Antibody substitutions against a DUF493 protein

The target was a DUF493 domain-containing protein from Campylobacterota.

Target sequence: METINEKLEKEELSYPRQWGFKIIGRDKEKLAAAVKEVLGHKEHLSSPGNASRTGKFHSHNASCHVESKEERDKLFKAFQDHEDVDMVI

Starting antibody Fv, numbered sequentially along each chain: VH: QVQLVQSGAEVKKPGASVKVSCKASGYNIIDYYLHWVRQAPGQGLEWMGTINSKYGKTNYAQKFQGRVSMTRDTSTSTVYMELSSLRYEDTAVYYCARQGPYEGSSDSSGNGNFLDYWGQGTLVTVSS VL: QSVLTQPASVSGSPGQSITISCTGTSSATEFFDILSWYQQHPGKAPKLMIYEVSKRASGVSSRFSGSKSGNTASLTISGLQAEDEADYYCFSLDNDYEYVFGGGTKLTVL

In silico complex, binder last:
């Protein structure tokens, strides 16, 4: 059973809106390329993030305008399925 | 209904290896990452690593790097964790856990960053 | 000690509200937006209670809520009941991009 609070929480995210992704992988340049491959058809922001203490992992930040929850989730999945991406946040 | 069923308890000697299985049902394992987590008697939860069941890509906690191997067999919907060079301190209950859907929605095509379903645990005892 | 610090124990009486904290040991962590909470009764597997800081997992009582402020996340249990007596763990990523559990908090209901 869905409460009023649960319904309101589900409706808090309105679309269209800006949405950010942090992708994590082992090769800094390949992460930047992954953003271009996934978001290149859209206006987007792309910037390097941090390296892990050992240098094993790097992060990369990306954001774009998304028209719907479905588009947001599709882009998240595309990043997550990318061969050079180990995690998406 | 999602279910993760693990192999039975094991008793091993120091220096041996153990391979624990986790059979998934109620979902397609290629759509979700799976984690291994252990818990020594009276201790907290310890993350060991993650496997992407679709591509077999793994990310191991540094503590276990070189001793742990995670694999899967998509034809049997089963994920495996093998821990080698066992020590007495490796005595623990070993859990598999599924990484839940992105934003907690079953409509999502991606994975979130939380563990929504857990196996029953497998006790591995390392003793002489 | 874990990079996610929890009190070793907390206690409360039936009907009270209690809060369990989970604090990052570094400056404010960018990973706190993905933080989740797990309940574990003795001899049982952990159960997801809260994900993404404040979202309740399916079937979890509205007595459980989550929040964050700075580098501290909080799990709040209102209307404390005997069955809430369990161990509680927070879970997120550390600065090495490894997943990590907090050290755990034993909740006792007196």
């Amino acid at each position: 059973m869905e409460t009023i609070n649960e319904k309101l929480e589900k409706e808090e995210l309105s679309y269209p809106r800006q949405w950010g992704f942090k992708i994590i992988g082992r090769d800094k340049e390949k992460l930047a390329a992954a953003v271009k491959e996934v978001l290149g058809h859209k206006e987007h922001l792309s910037s390097p993030g941090n390296a892990s203490r050992t240098g094993k992992f790097h992060s990369h930040n990306a954001s774009c305008h998304v028209e719907s929850k479905e588009e947001r989730d599709k882009l998240f999945k595309a990043f997550q399925d990318h061969e050079d991406v180990d995690m998406v946040i | 209904q999602v279910q993760l069923v693990q192999s039975g308890a094991e008793v091993k000697k120091p220096g041996a290896s153990v391979k624990v299985s986790c059979k998934a049902s109620g979902y397609n394992i290629i759509d979700y990452y799976l984690h291994w987590v252990r818990q020594a008697p009276g201790q907290g939860l310890e993350w060991m690593g993650t496997i992407n069941s679709k591509y077999g890509k793994t990310n191991y906690a540094q503590k276990f790097q070189g001793r742990v191997s995670m694999t899967r067999d998509t034809s049997t919907s089963t994920v495996y964790m093998e821990l080698s060079s066992l020590r007495y301190e490796d005595t623990a209950v070993y859990y598999c856990a599924r990484q839940g859907p992105y934003e907690g929605s079953s409509d999502s095509s991606g994975n979130g960053n939380f563990l929504d379903y857990w196996g029953q645990g497998t006790l591995v005892t390392v003793s002489s | 000690q874990s990079v996610l610090t929890q009190p070793a124990s907390v206690s409360g009486s039936p009907g009270q509200s209690i809060t369990i904290s989970c604090t990052g040991t570094s400056s404010a962590t960018e990973f706190f937006d993905i933080l989740s909470w797990y309940q574990q009764h003795p001899g049982k597997a952990p159960k997801l209670m809260i994900y993404e800081v404040s979202k309740r997992a399916s079937g979890v009582s509205s007595r459980f809520s989550g929040s964050k402020s700075g580098n501290t996340a909080s799990l709040t249990i209102s209307g404390l009941q005997a069955e809430d007596e369990a161990d509680y763990y927070c879970f997120s990523l550390d600065n090495d991009y490894e997943y990590v559990f907090g050290g755990g908090t034993k909740l006792t209901v007196l």

All structures and outcomes here were computed, and none was measured.

Design 1 changed heavy Lys57 to His, heavy Asn59 to Glu, heavy Asn113 to Met and light Asp96 to Glu. The originals had, respectively, hydrogen-bonded to the target's Glu83 and Val85 backbone, rested on Phe57, bonded to the Val88 backbone and paired with Arg53. Against the starting antibody, the predicted outcome was a loss. The pose shifted, and His57 and Met113 gave up those backbone bonds. Glu96 kept the Arg53 salt bridge, while Glu59 paired with the target's Arg26 but sat near its similarly charged Asp86. No single cause could be isolated.

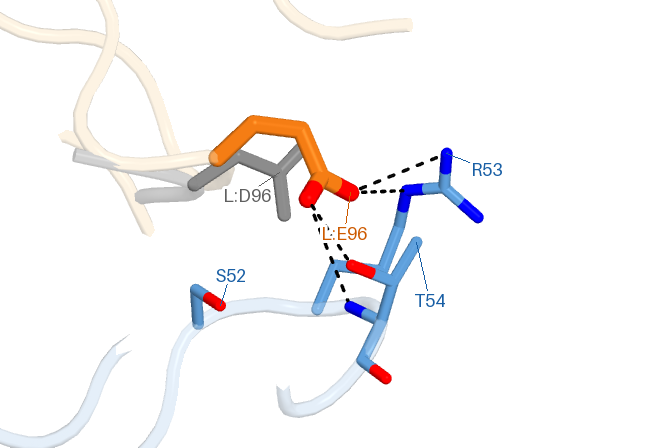
Light Asp96 to Glu beside target Ser52, Arg53 and Thr54, with the old side chain gray, the new one orange and the target blue. In every panel, a dashed line is a polar contact in that particular model; the text follows the consensus of the predictions, so the two can differ.

Design 2 changed heavy Tyr102 to Trp, in CDR-H3. The tyrosine had hydrogen-bonded to the target's Trp19 and lain against Arg72 and Phe76. Predicted affinity fell. The tryptophan touched Trp19 and Phe76 without the hydrogen bond, and bonds elsewhere disappeared, suggesting that the larger ring unsettled this particular pose.

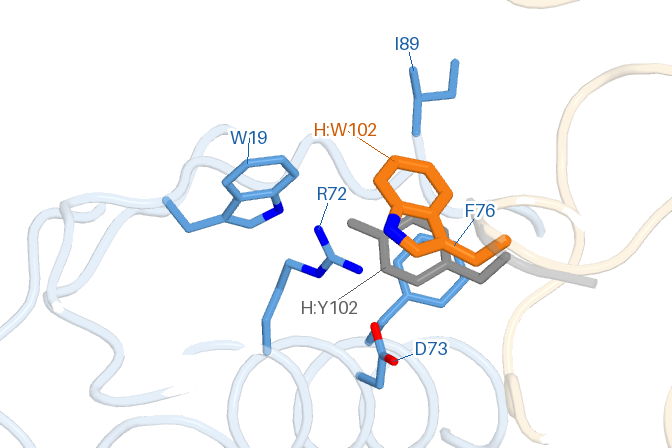
Heavy Tyr102 to Trp among target Trp19, Arg72 and Phe76.

Design 3 changed heavy Ser108 to Pro, replacing a hydrogen-bond partner of the target's Asp73. The model suggested weaker binding. Proline only grazed Trp19, Gly20 and Phe21, and heavy Ser105 lost its bond to Lys69. Proline has no hydroxyl and restricts the backbone, and either could have hurt.

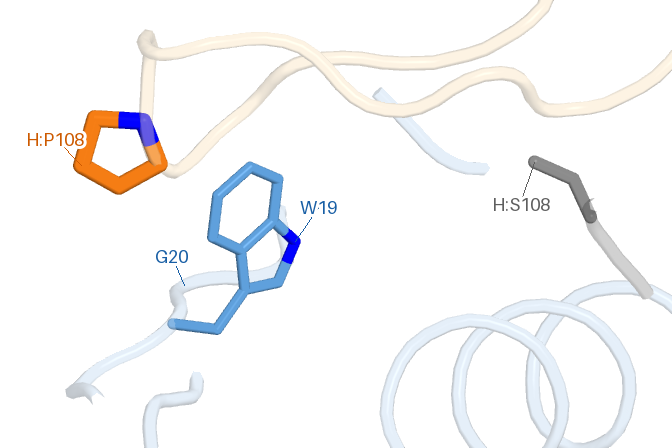
Heavy Ser108 to Pro near target Trp19 and Gly20, with the old binder overlaid on the new pose.

Design 4 made four heavy-chain substitutions: Asn52 to Lys, Pro101 to Asp, Asp107 to Ser and Asn113 to His. Asn52 and Pro101 had made no lasting contact, Asp107 had brushed the target's Lys69, and Asn113 had bonded to the Val88 backbone. This variant was predicted to bind more avidly than the starting antibody and became the current lead, with all four carried forward.

In a shifted pose, Lys52 formed a salt bridge with the target's Asp81, which heavy Lys54 relinquished, and bonded to the Gln80 backbone. His113 kept the Val88 bond and added packing on Met87. Asp101 stayed out of contact, and Ser107 made little. The lysine and histidine were plausible contributors, but neither was tried alone.

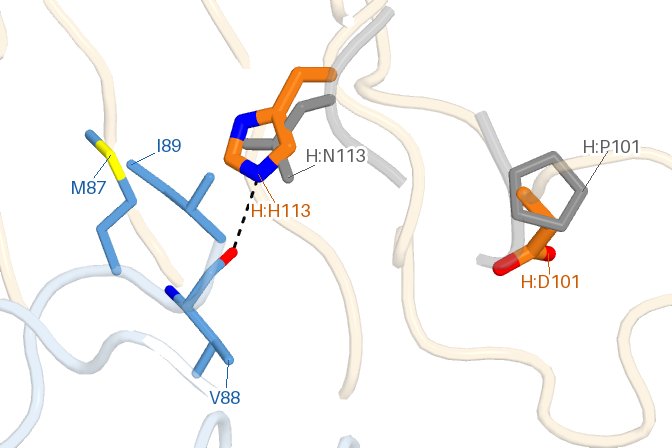
Heavy Asn113 to His and Pro101 to Asp, with target Met87, Val88 and Ile89.

Design 5 changed heavy Tyr33 to Asp, heavy Lys52 to Val, light Tyr97 to Leu and light Tyr99 to Val. Tyr33 had contacted the target's Asp86, Lys52 had held Gln80 and Asp81, Tyr97 had covered Ile24, Ser52, Phe57, Met87 and Ile89, and Tyr99 had touched Met87. The antibody came out far less sticky in the prediction. The pose moved, Asp33, Val52 and Val99 lost touch with the target, and Leu97 covered less of it. Removing so much packing along with a salt bridge probably explained the drop.

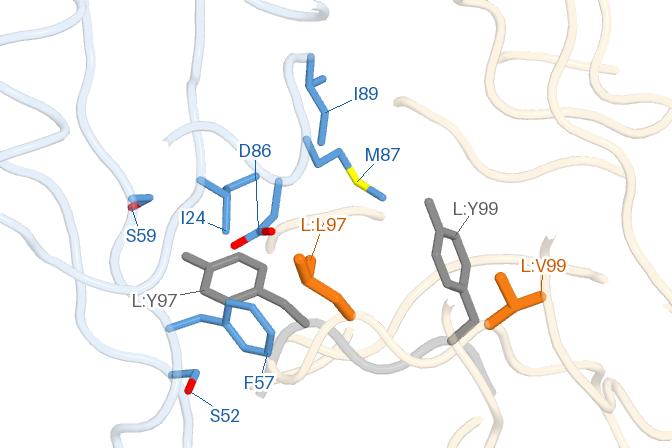
Light Tyr97 to Leu and Tyr99 to Val, with target Ile24, Phe57 and Met87.

Design 6 changed heavy Asp31 to Pro, Tyr102 to Trp, Glu103 to Arg and Asn111 to Tyr. Asp31 had paired with the target's Lys77, Tyr102 had bonded to Arg72 and Asp73, Glu103 had lacked a steady partner, and Asn111 had touched Phe76. The variant was predicted to be as good a binder as the current lead. Pro31 made only faint contact, Arg103 touched Asp73, and both new aromatic rings lay against Phe76. Added packing may have offset the lost polar bonds.

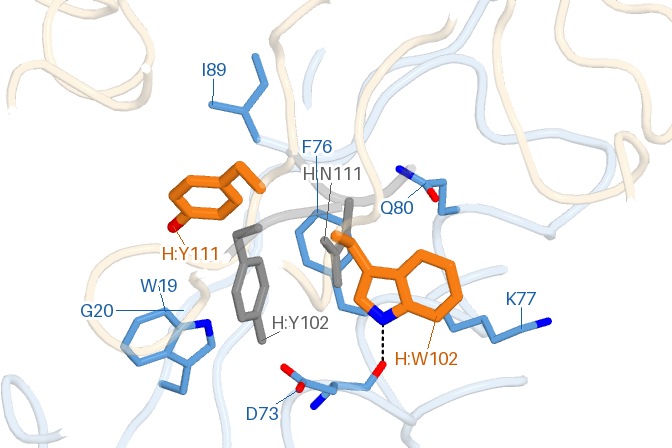
Heavy Tyr102 to Trp and Asn111 to Tyr near target Asp73, Phe76 and Ile89, with the old binder overlaid.

Design 7 changed only heavy Tyr102 to Ile, again replacing the partner of the target's Arg72 and Asp73. The predicted outcome was a wash. Isoleucine settled against Asp73 and Phe76, so the tyrosine's hydrogen bonds appeared dispensable in this lead.

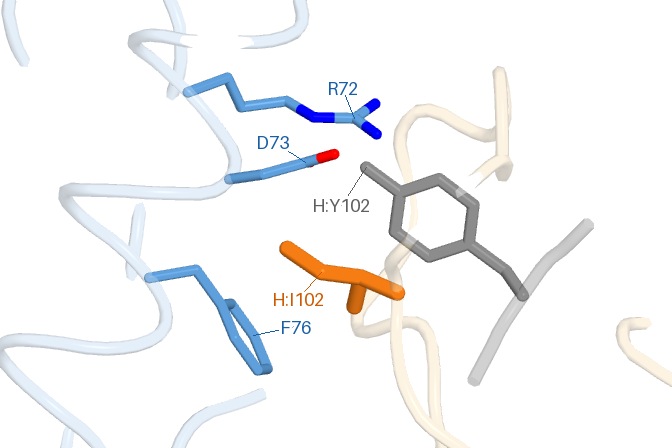
Heavy Tyr102 to Ile beside target Arg72, Asp73 and Phe76, with the old binder overlaid.

Design 8 changed heavy Gly112 to Val, at a position with no lasting target contact. Computed affinity held steady. Valine reached the target's Phe76, while the pose shifted and heavy Lys52 traded its Asp81 salt bridge for backbone hydrogen bonds. The gains and losses perhaps cancelled.

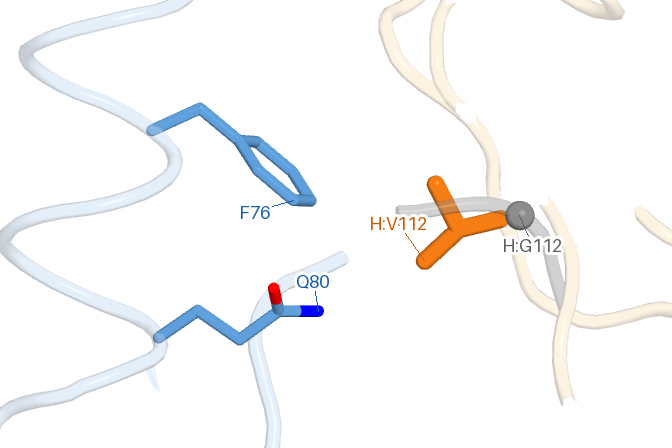
Heavy Gly112 to Val near target Phe76 and Gln80.

Design 9 changed light Ile34 to Leu, in CDR-L1, where the isoleucine had no steady contact in the current lead. According to the model, this likely enhanced binding, and the variant became the new lead. Leucine only brushed the target's Ile89, too little to explain the gain. The effect may have been indirect: light Phe31 gained contact with Lys22, and light Tyr97 bonded to Ser59 while leaving Met87 and Ile89.

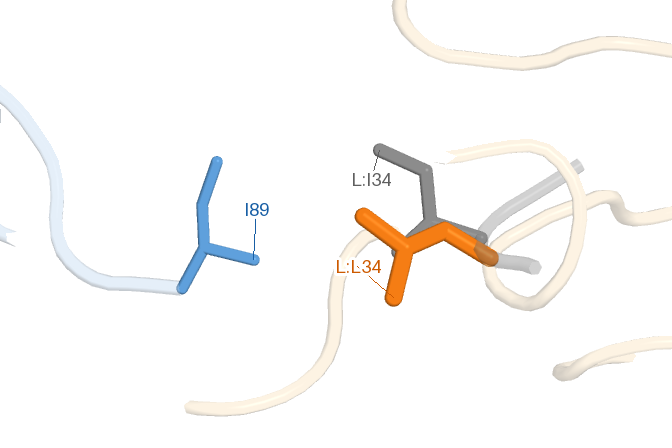
Light Ile34 to Leu beside target Ile89.

Design 10 changed heavy Tyr33 to Thr, heavy Tyr102 to Asp, light Phe31 to Gln and light Lys55 to Gln. Tyr33 had touched the target's Gln80 and Asp86, Tyr102 had bonded to Arg72 and Asp73, and Phe31 had lain on Lys22 and Ile89. Lys55 had no partner. The variant was expected to bind about as well as the current lead. Thr33 and Asp102 made scant contact and Gln55 none, but Gln31 bonded to Lys22 and still touched Ile89. New backbone bonds from heavy Lys52 in the shifted pose may also have compensated.

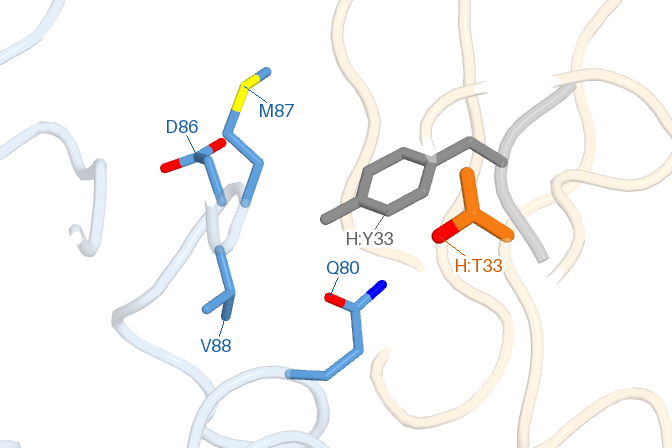
Heavy Tyr33 to Thr near target Gln80 and Asp86.

Design 11 changed light Leu93 to Arg, in CDR-L3. The leucine had nestled against the target's Met87 and Ile89. This made the modelled antibody far less sticky. Arginine kept contact with Met87 but lost Ile89, found no salt bridge, and the pose moved. A long, charged side chain probably suited this hydrophobic strand poorly.

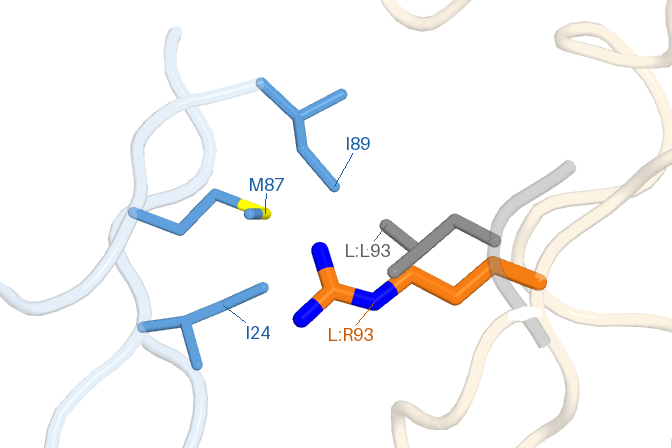
Light Leu93 to Arg among target Ile24, Met87 and Ile89.

Design 12 changed heavy Asn59 to Glu, this time alone. The asparagine had rested on the target's Phe57. The variant was predicted to be a worse binder than the current lead. Glutamate also touched Phe57 but formed no salt bridge, and heavy Lys57 rearranged its backbone bonds. An acidic group beside the aromatic ring may have been costly, though the contacts left the cause uncertain.

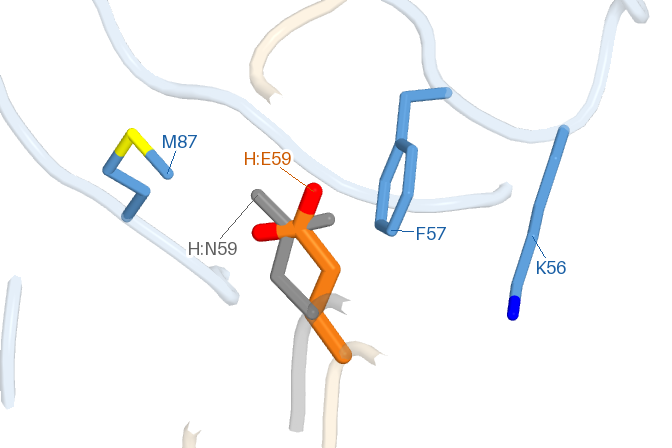
Heavy Asn59 to Glu near target Lys56, Phe57 and Met87.

Design 13 changed heavy Tyr33 to Lys, heavy Tyr102 to Leu, light Leu34 to Gln and light Tyr97 to Val. The heavy tyrosines had engaged the target's Gln80 and Asp86, and Arg72 and Asp73, respectively. Leu34 had brushed Ile89, and Tyr97 had covered Ile24, Ser52 and Phe57 while bonding to Ser59. The predicted outcome was a large loss. In a shifted pose, Lys33 kept only the Asp86 backbone bond, Leu102 touched Phe76, Gln34 touched Ile89, and Val97 lost both serines. As in design 5, shrinking light Tyr97 was a suspect, but both designs also put a charge at heavy position 33.

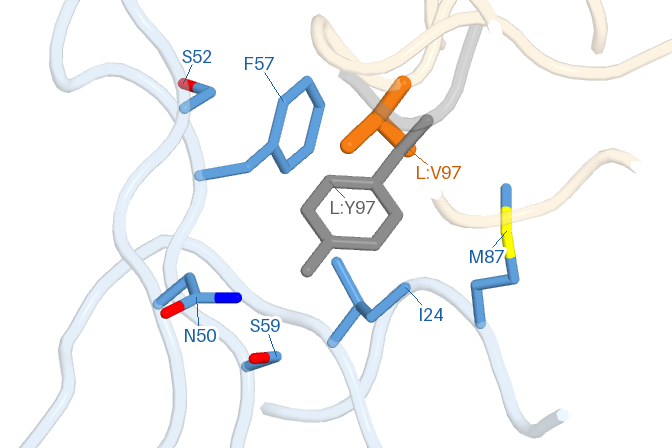
Light Tyr97 to Val with target Ile24, Ser52, Phe57 and Ser59.

Design 14 changed light Asp96 to Gln. The aspartate had touched the target's Ser52 and held Arg53 through a salt bridge and a backbone hydrogen bond. Predicted affinity was essentially unchanged. Glutamine kept everything except the salt bridge, suggesting that the charge contributed little.

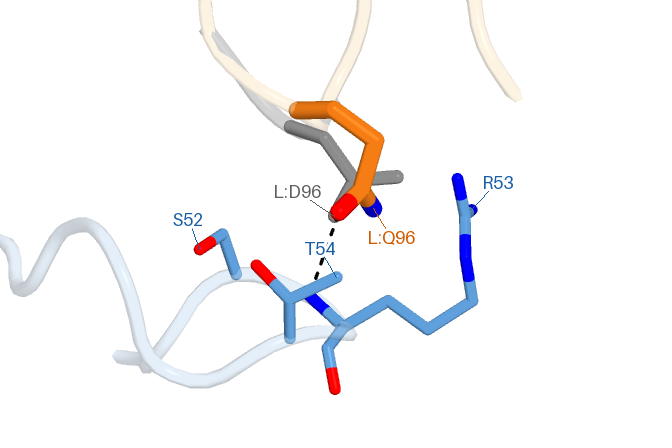
Light Asp96 to Gln beside target Ser52, Arg53 and Thr54.

Design 15 changed heavy Tyr55 to His, heavy Tyr102 to Pro, heavy Gly104 to Asp and light Lys55 to Asn. Tyr55 had touched the target's Glu83, Tyr102 had bonded to Arg72 and Asp73, Gly104 had bonded to Lys69, and Lys55 had no partner. The model indicated little effect on binding. The pose shifted, His55 added a bond to the Asp81 backbone, and Pro102 touched Phe76 and took over the Lys69 bond. Asp104 and Asn55 made no steady contact. This stretch of CDR-H3 again seemed forgiving.

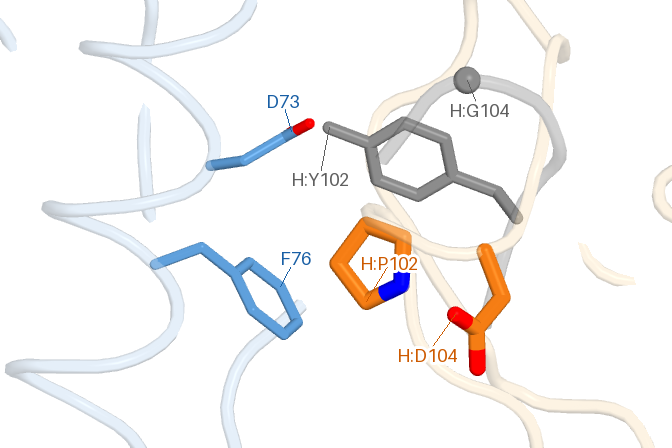
Heavy Tyr102 to Pro and Gly104 to Asp near target Asp73 and Phe76, with the old binder overlaid.

The best overall was design 9, which combined heavy Asn52 to Lys, Pro101 to Asp, Asp107 to Ser and Asn113 to His with light Ile34 to Leu. It was predicted to bind far better than the starting antibody, with a confidently modelled interface.

Final sequence: VH: QVQLVQSGAEVKKPGASVKVSCKASGYNIIDYYLHWVRQAPGQGLEWMGTIKSKYGKTNYAQKFQGRVSMTRDTSTSTVYMELSSLRYEDTAVYYCARQGDYEGSSSSSGNGHFLDYWGQGTLVTVSS VL: QSVLTQPASVSGSPGQSITISCTGTSSATEFFDLLSWYQQHPGKAPKLMIYEVSKRASGVSSRFSGSKSGNTASLTISGLQAEDEADYYCFSLDNDYEYVFGGGTKLTVL

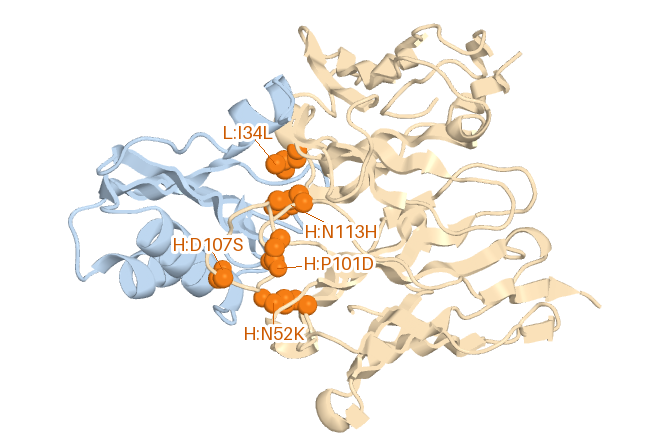
The final complex, with the target pale blue, the antibody pale orange and the substituted side chains as orange spheres.

The predictions favored hydrophobic cover for the target's Met87 and Ile89, most clearly from light Leu93, and preferred leucine to isoleucine at light position 34. Less certainly, they favored a large aromatic at light position 97 across Ile24 and Phe57, histidine at heavy position 113 against Met87 and the Val88 backbone, and lysines at heavy positions 52 and 57 bonding along the stretch from Gln80 to Val85. Heavy position 102 accepted varied side chains after design 4, and light position 96 did not need its charge.

The predictions argued against arginine at light position 93, glutamate at heavy position 59 and, in the starting pose, tryptophan at heavy position 102 or proline at 108. Shrinking light Tyr97 while charging heavy position 33 also looked best avoided.